User: A tryptophan sits in a loop of the target, a GIY-YIG domain-containing protein from Candidatus Marinimicrobia, and an 82-residue minibinder lies against it.

The target, possibly one domain of the protein: MKQGVVYILECSNGSFYTGVTNNLEERLNLHQRGLASKFTAGHRPVKLVWNSDEMNIDDTILLEKQIKGWRGEKKLALINEEYEKLPELARRYSFKNLNLSS

The starting binder: EVVLDLDDDDEEDMDDVFTARFLFSMKGVRRNGIKSREQKNELFKNFRRALRRAMKKYNVDSKTREKLRSRYIKMFKRLLEQ

A model of the two together, with the target as the first chain:
Amino acid sequence: MKQGVVYILECSNGSFYTGVTNNLEERLNLHQRGLASKFTAGHRPVKLVWNSDEMNIDDTILLEKQIKGWRGEKKLALINEEYEKLPELARRYSFKNLNLSS
Amino acid sequence: EVVLDLDDDDEEDMDDVFTARFLFSMKGVRRNGIKSREQKNELFKNFRRALRRAMKKYNVDSKTREKLRSRYIKMFKRLLEQ
């Protein structure tokens, strides 16, 4: 079974990059050298601020797709390992989006 | 005739809720160092209960409910088996 992790980098401009890899150490090296992504290359240095446990690589791809679309408040809760806040934050963002869209 | 929230029919919002529940449950598995089949079964029961409560709270239709249940239950089973 192929394994992977989801990870989050904090870039020098304060933004977050979300990715998936089967070799986190190697992938981080590429990011620091500017060889992994145009986005992170332009905002170096980058810092690893969160990663998942190893899991099935297909599941990491699904999770990465969801997490990278999260707003900063949800990403910060994940980075700070405040997992109990995540269900509440998901609900509150859905409600606020409907009230603020115009 | 039991619409509780007029704005909760967006499938993307339900994916966020279920993803959040999965991540919360994964933290419990990682932190406890699960080793027995009884512990795995209890965590699996708790995860399924949390998903069912979320689907009821947001009045998720049956088609969406089956899709989300199948996806996240399979993910959680794989997590427990490693």

How do the two meet?

Reply: The binder's first helix runs past that residue, the target's Trp70, and along Leu63, Tyr83 and Leu86. Its third helix lies by the target's Asp59. All structures and binding effects here are predicted, not measured. Each variant is compared with the parent sequence, the best design up to that point.

User: Is the D15N variant better, worse or the same at binding the target?

Reply: Better, by prediction. In the first helix, the binder's Asp15 only grazes the target's Gln66, whereas Asn15 hydrogen-bonds to it. An amide can donate as well as accept, which may suit glutamine. The binder also shifts, bringing its Val17 against the target's Pro87. D15N is carried forward.

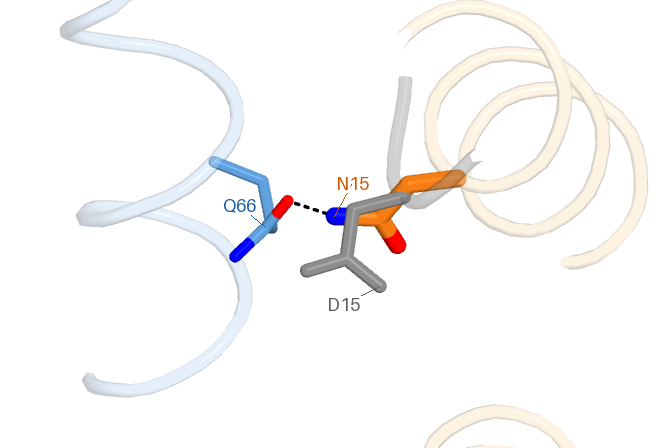
D15N beside the target's Gln66, with the old side chain gray, the new one orange and target residues blue. These views use one predicted model apiece and draw its polar contacts as dashes; a bond that most other predictions lack is treated as absent in the text.

User: Predict the consequence of V17F with F22Y for target engagement.

Reply: Probably weaker engagement. Both first-helix positions keep their target partners, Pro87 for residue 17 and Met55 and Leu63 for residue 22. The binder shifts, however, and its Asp16 stops packing against Trp70. Extra bulk or a hydroxyl among nonpolar neighbours could be responsible. Neither edit is kept.

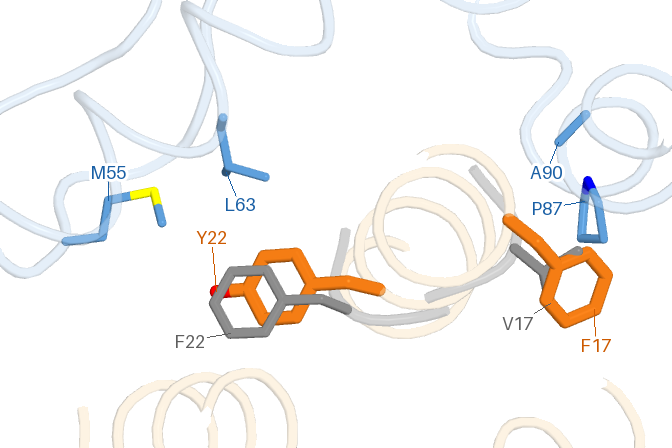
V17F and F22Y with the target's Met55, Leu63, Pro87 and Ala90.

User: Suppose Q82F were introduced. What would happen to binding?

Reply: Probably little change at all. The binder's last residue, Gln82, only brushes the target's Gln3 and Glu54 to Asn56, and phenylalanine finds no lasting partner, so little seems to be at stake. The parent sequence stays.

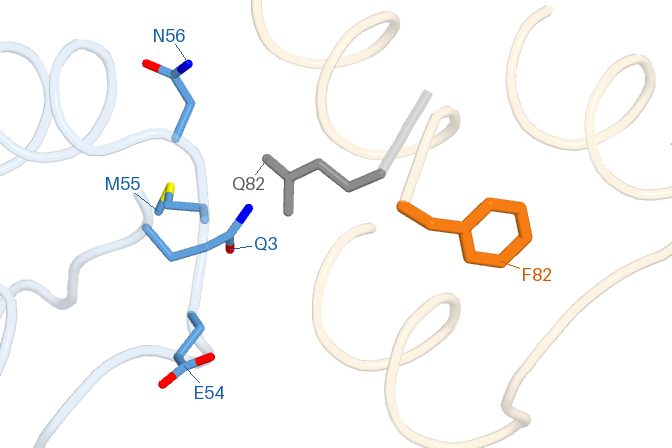
Q82F near the target's Gln3, Glu54, Met55 and Asn56.

User: True or false: with K27T and Q82A, the binder no longer binds as well as the parent sequence.

Reply: True, predicted binding is far poorer, with no reliable placement on the target. The binder's Lys27, in the first helix, rests against the target's Tyr83, which short, branched threonine may not reach. The tolerance of Q82F points toward K27T, though alanine is not tested alone. Both are dropped.

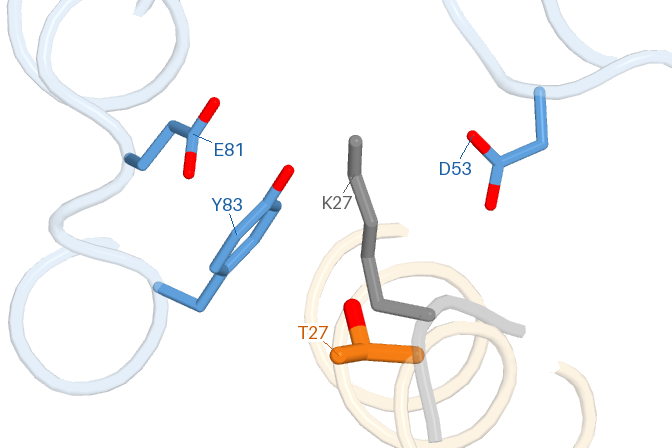
K27T overlaid on the parent's pose, with the target's Asp53, Glu81 and Tyr83.

User: How would you characterise the impact of T19R on the bound state?

Reply: It is predicted to be severely destabilised, leaving no well-defined complex. The binder's Thr19 sits directly against Trp70. A long, charged arginine probably cannot fit where that compact side chain does, so threonine stays.

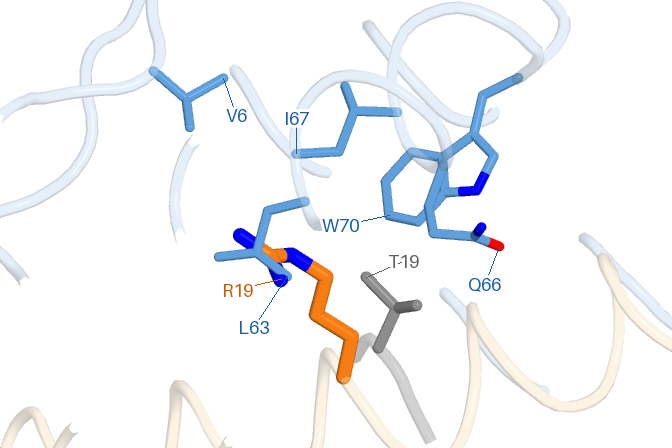
T19R overlaid on the parent's pose, with the target's Leu63, Gln66, Ile67 and Trp70.

User: Is the variant with L23M and R71F a stronger binder?

Reply: No, it is predicted to be far weaker, and its position is uncertain. The binder's Leu23 nestles against the target's Leu78 and Tyr83, while Arg71, in the third helix, lies on the target's Leu62. Either reshaped side chain might spoil the fit, and both edits are discarded.

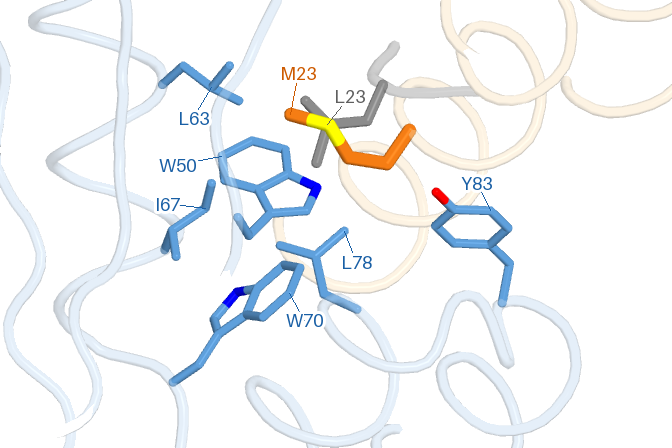
L23M among the target's Trp50, Trp70, Leu78 and Tyr83.

User: Is E1S with M75F better, worse or the same?

Reply: Much worse in the prediction, with no dependable binding arrangement. The binder's Glu1 has no steady partner, but its third-helix Met75 lies across the target's Asp59, Leu62 and Leu63. A rigid ring may fail to follow that surface as flexible methionine does. The parent sequence stays.

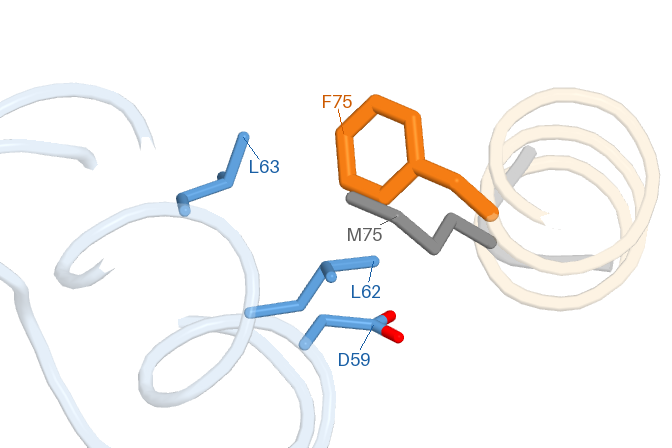
M75F with the target's Asp59, Leu62 and Leu63.

User: What do you predict for engagement with Y72I and M75L?

Reply: Probably far weaker engagement, again without a settled complex. The binder's Tyr72 only skims the target's Gln66, so Met75 is the likelier loss. Leucine is nonpolar too, which hints that an unbranched shape matters, but both replacements of Met75 come with a second edit. These edits are also dropped.

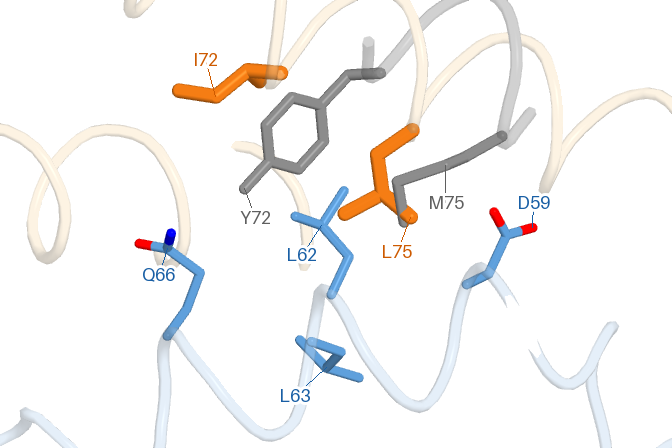
Y72I and M75L with the target's Asp59, Leu62, Leu63 and Gln66.

User: Suppose the binder carried E12L and L23V. What would happen?

Reply: Binding would probably weaken. In the first helix, Leu12 reaches the target's Ala90, where Glu12 has no partner, and Val23 keeps leucine's contacts with the target's Leu78 and Tyr83. But the binder shifts, losing its Asn15 bond to Gln66 and its Met75 contact with Leu63. Those losses may outweigh the gain, and the pair is not kept.

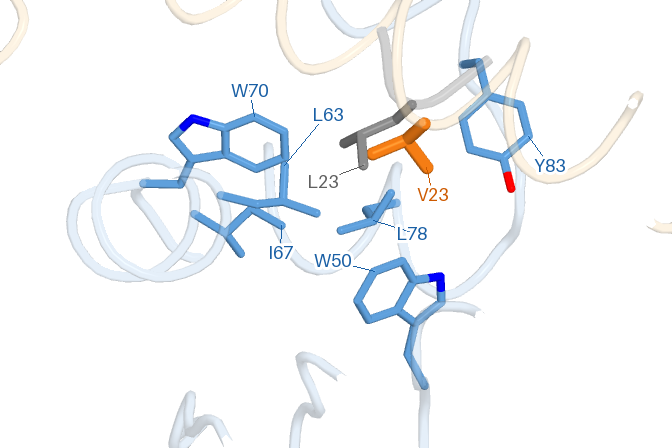
L23V among the target's Trp50, Trp70, Leu78 and Tyr83.

User: True or false: with E1A and M26F, the binder no longer binds as well.

Reply: True, it is expected to bind far less well, with no trustworthy pose. The binder's Met26, in the first helix, fits against the target's Ser52 and Met55, where a ring may be too bulky. Glu1 makes no lasting contact, so it is the less likely cause. Both edits are dropped.

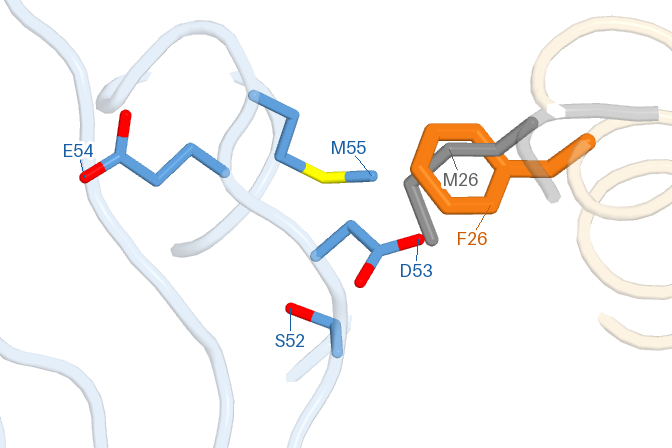
M26F beside the target's Ser52, Asp53, Glu54 and Met55.

User: How do D9R and D16V affect the bound state?

Reply: It is predicted to be stabilised. The binder's Asp16 gives up a hydrogen bond to Trp70 and a salt bridge to the target's Lys74, but Val16 packs against both, along with Leu86 and Ala90. This patch seems to suit a nonpolar group, which is cheaper to bury than a charge. The binder's Arg9, in a loop, has no steady partner, though its share cannot be separated out. Both edits are carried forward.

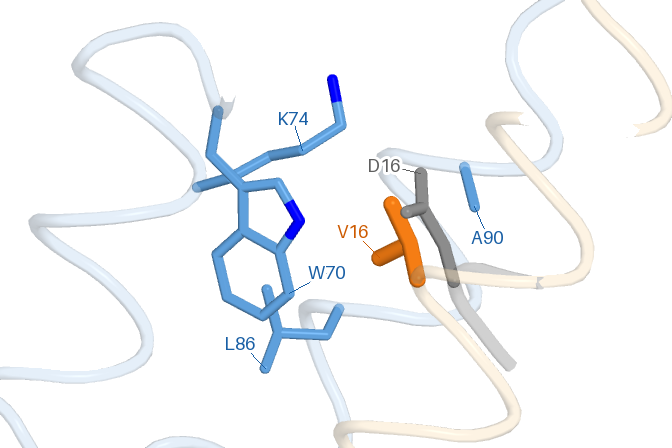
D16V with the target's Trp70, Lys74, Leu86 and Ala90.

User: Does the variant with D13L and F22L bind more strongly?

Reply: No, predicted binding is far weaker, and the complex is ill-defined. The binder's Asp13, in the first helix, touches the target's Ala90, and its Phe22 covers Met55 and Leu63. Leucine may leave that nonpolar patch underfilled, although D13L could contribute. Neither is kept.

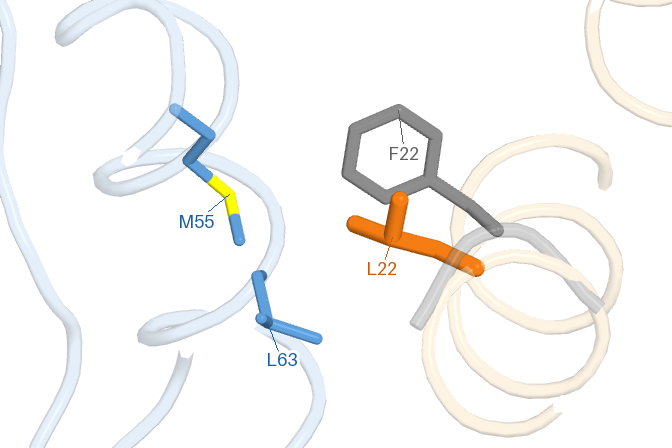
F22L with the target's Met55 and Leu63.

User: Is F22R with M26N better, worse or the same?

Reply: Far worse, by prediction, with no convincing placement. The binder's Phe22 and Met26 both lean on the target's Met55. Substituting a charge and a short amide presumably strips away that nonpolar cover. The parent sequence stays.

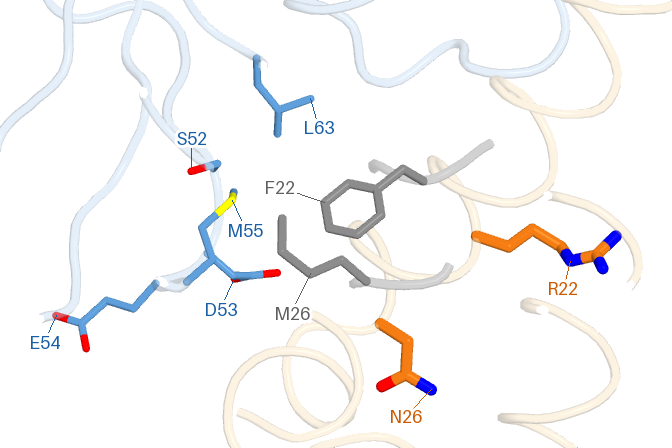
F22R and M26N overlaid on the parent's pose, with the target's Ser52, Asp53, Met55 and Leu63.

User: Predict the consequence of D13F with F22S.

Reply: Probably much weaker engagement, with the pose unresolved. Serine is too small to replace the binder's Phe22 over the target's Met55 and Leu63, and a ring at position 13 might crowd the target's Ala90. Either could explain it, and both are discarded.

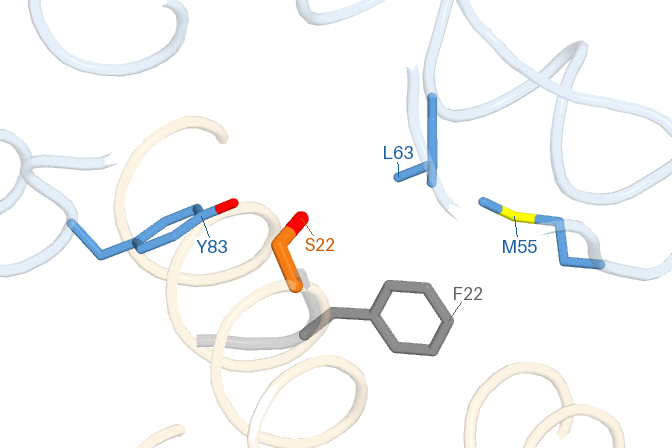
F22S overlaid on the parent's pose, with the target's Met55, Leu63 and Tyr83.

User: What would happen to binding with D13N and A20I?

Reply: It would probably weaken sharply, as no reliable complex emerges. The binder's Ala20 sits against the target's Leu86, where isoleucine could wedge the first helix away. Asparagine is a milder change beside Ala90, but every variant replacing Asp13 fares badly, so it cannot be cleared. Neither edit is kept.

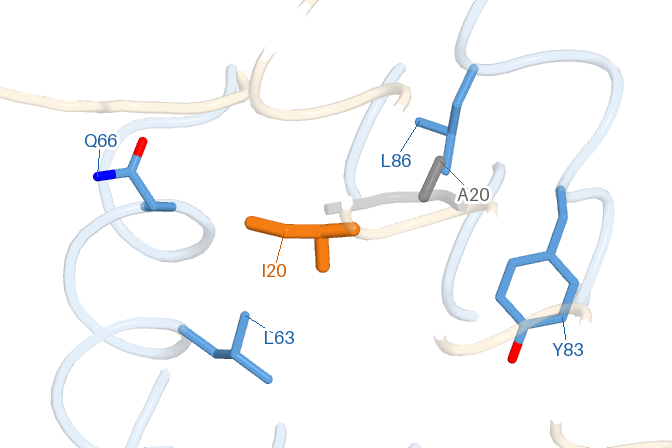
A20I overlaid on the parent's pose, with the target's Leu63, Gln66, Tyr83 and Leu86.

User: True or false: with F24M and L79Y, the binder no longer binds as well.

Reply: False; it is predicted to bind better. In the first helix, Met24 keeps phenylalanine's contact with the target's Tyr83 and adds Glu84. In the third, Tyr79 hydrogen-bonds to the target's Asp53, where Leu79 has no partner and no hydroxyl to offer. The binder shifts, and its Arg30 forms a salt bridge with Asp53 too. Either edit may help, and both are carried forward.

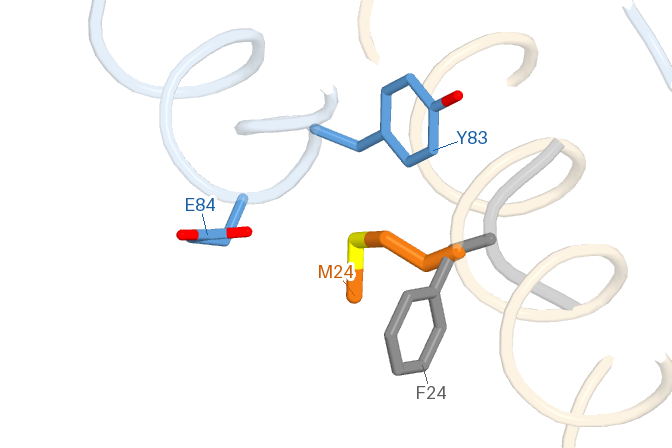
F24M with the target's Tyr83 and Glu84.

User: How would you characterise the impact of R30Q with R78N?

Reply: The modelled bound state is about as stable. The binder's Arg30 loses salt bridges to the target's Asp53 and Glu81, though glutamine still touches Asp53. Asn78 replaces arginine's salt bridge to the target's Asp59 with a hydrogen bond. The binder's Lys27 now pairs with Glu81, perhaps compensating. The parent sequence stays.

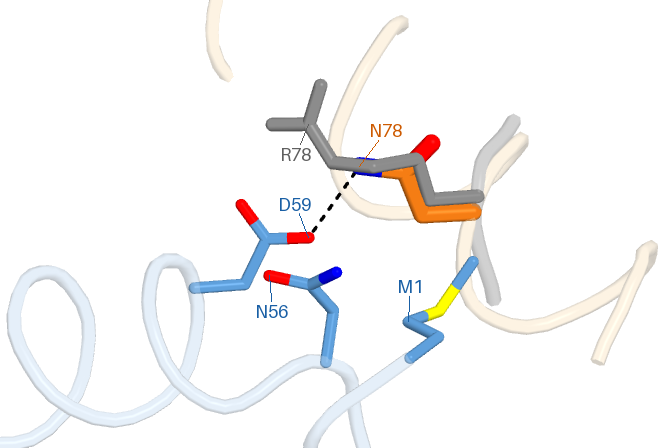
R78N with the target's Met1, Asn56 and Asp59.

User: Is the variant with R21H and L23V a stronger binder?

Reply: Yes, it is predicted to be stronger. Neither arginine nor histidine at binder position 21 has a steady partner. Val23 touches the target's Leu78 as well as Trp50 and Tyr83, leucine's partners in this parent. The binder shifts, bringing its Asp7 and Arg9 to the target's Arg91. Since L23V fares worse alongside E12L in an earlier parent, its value may depend on context, or R21H may contribute. Both are carried forward.

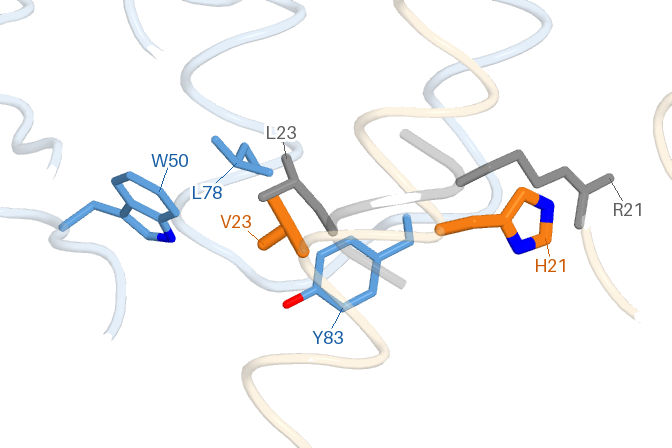
R21H and L23V with the target's Trp50, Leu78 and Tyr83.

User: Is V16A with Y58F better, worse or the same?

Reply: Worse, by prediction. The binder's Ala16 still touches the target's Trp70 and Lys74 but loses Leu86 and Ala90, suggesting it underfills the patch. In a binder loop, Tyr58 only grazes the target's Pro87, and phenylalanine makes no lasting contact. The binder's Asp7 also loses its salt bridge. Neither edit is kept.

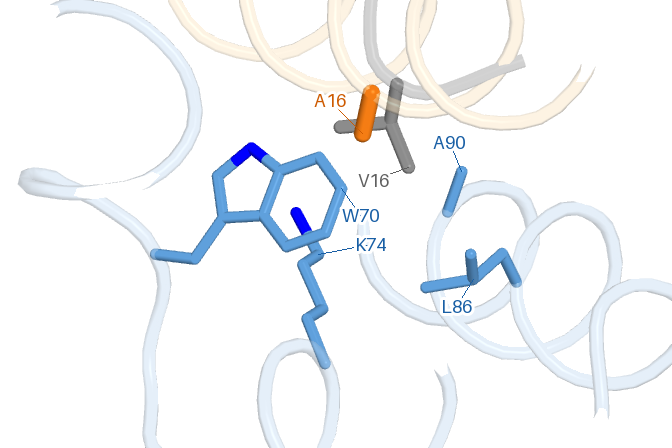
V16A with the target's Trp70, Lys74, Leu86 and Ala90.

User: Which design is best overall?

Reply: The one carrying D9R, D15N, D16V, R21H, L23V, F24M and L79Y. It is predicted to bind far better than the start, with a confidently modelled interface.

Its sequence: EVVLDLDDRDEEDMNVVFTAHFVMSMKGVRRNGIKSREQKNELFKNFRRALRRAMKKYNVDSKTREKLRSRYIKMFKRYLEQ

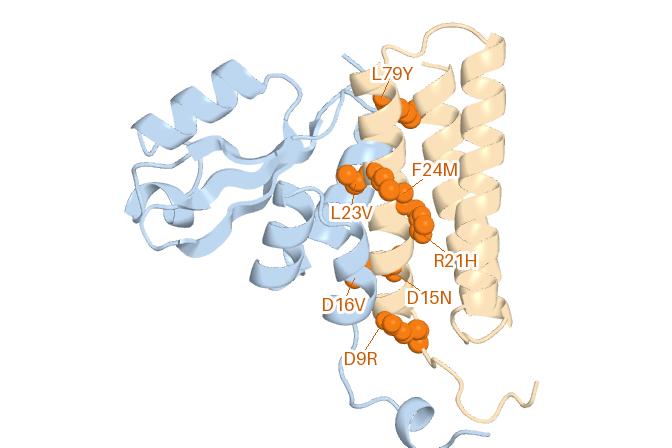
The whole final complex, with the target pale blue, the binder pale orange and side chains that differ from the start as orange spheres.

User: What does this target want from a binder?

Reply: The predictions favor a closely fitted, largely nonpolar first helix. That means compact binder residues, Val16, Thr19, Ala20 and Val23, against the target's Trp70, Leu86, Leu78 and Tyr83. The binder's Phe22, Met26 and Met75 cover the target's Met55 and its surroundings, while Met24 rests on Tyr83 and Lys27 reaches Trp50.

Around that core they favor hydrogen-bonding groups: the binder's Asn15 for Gln66 and Tyr79 for Asp53. The binder's salt bridges at 30 and 78 appear replaceable.

They argue against arginine at binder position 19 and, less directly because those edits come in pairs, against bulk at 20, shrinking 16 or 27, and replacing Asp13, Phe22, Met26 or Met75.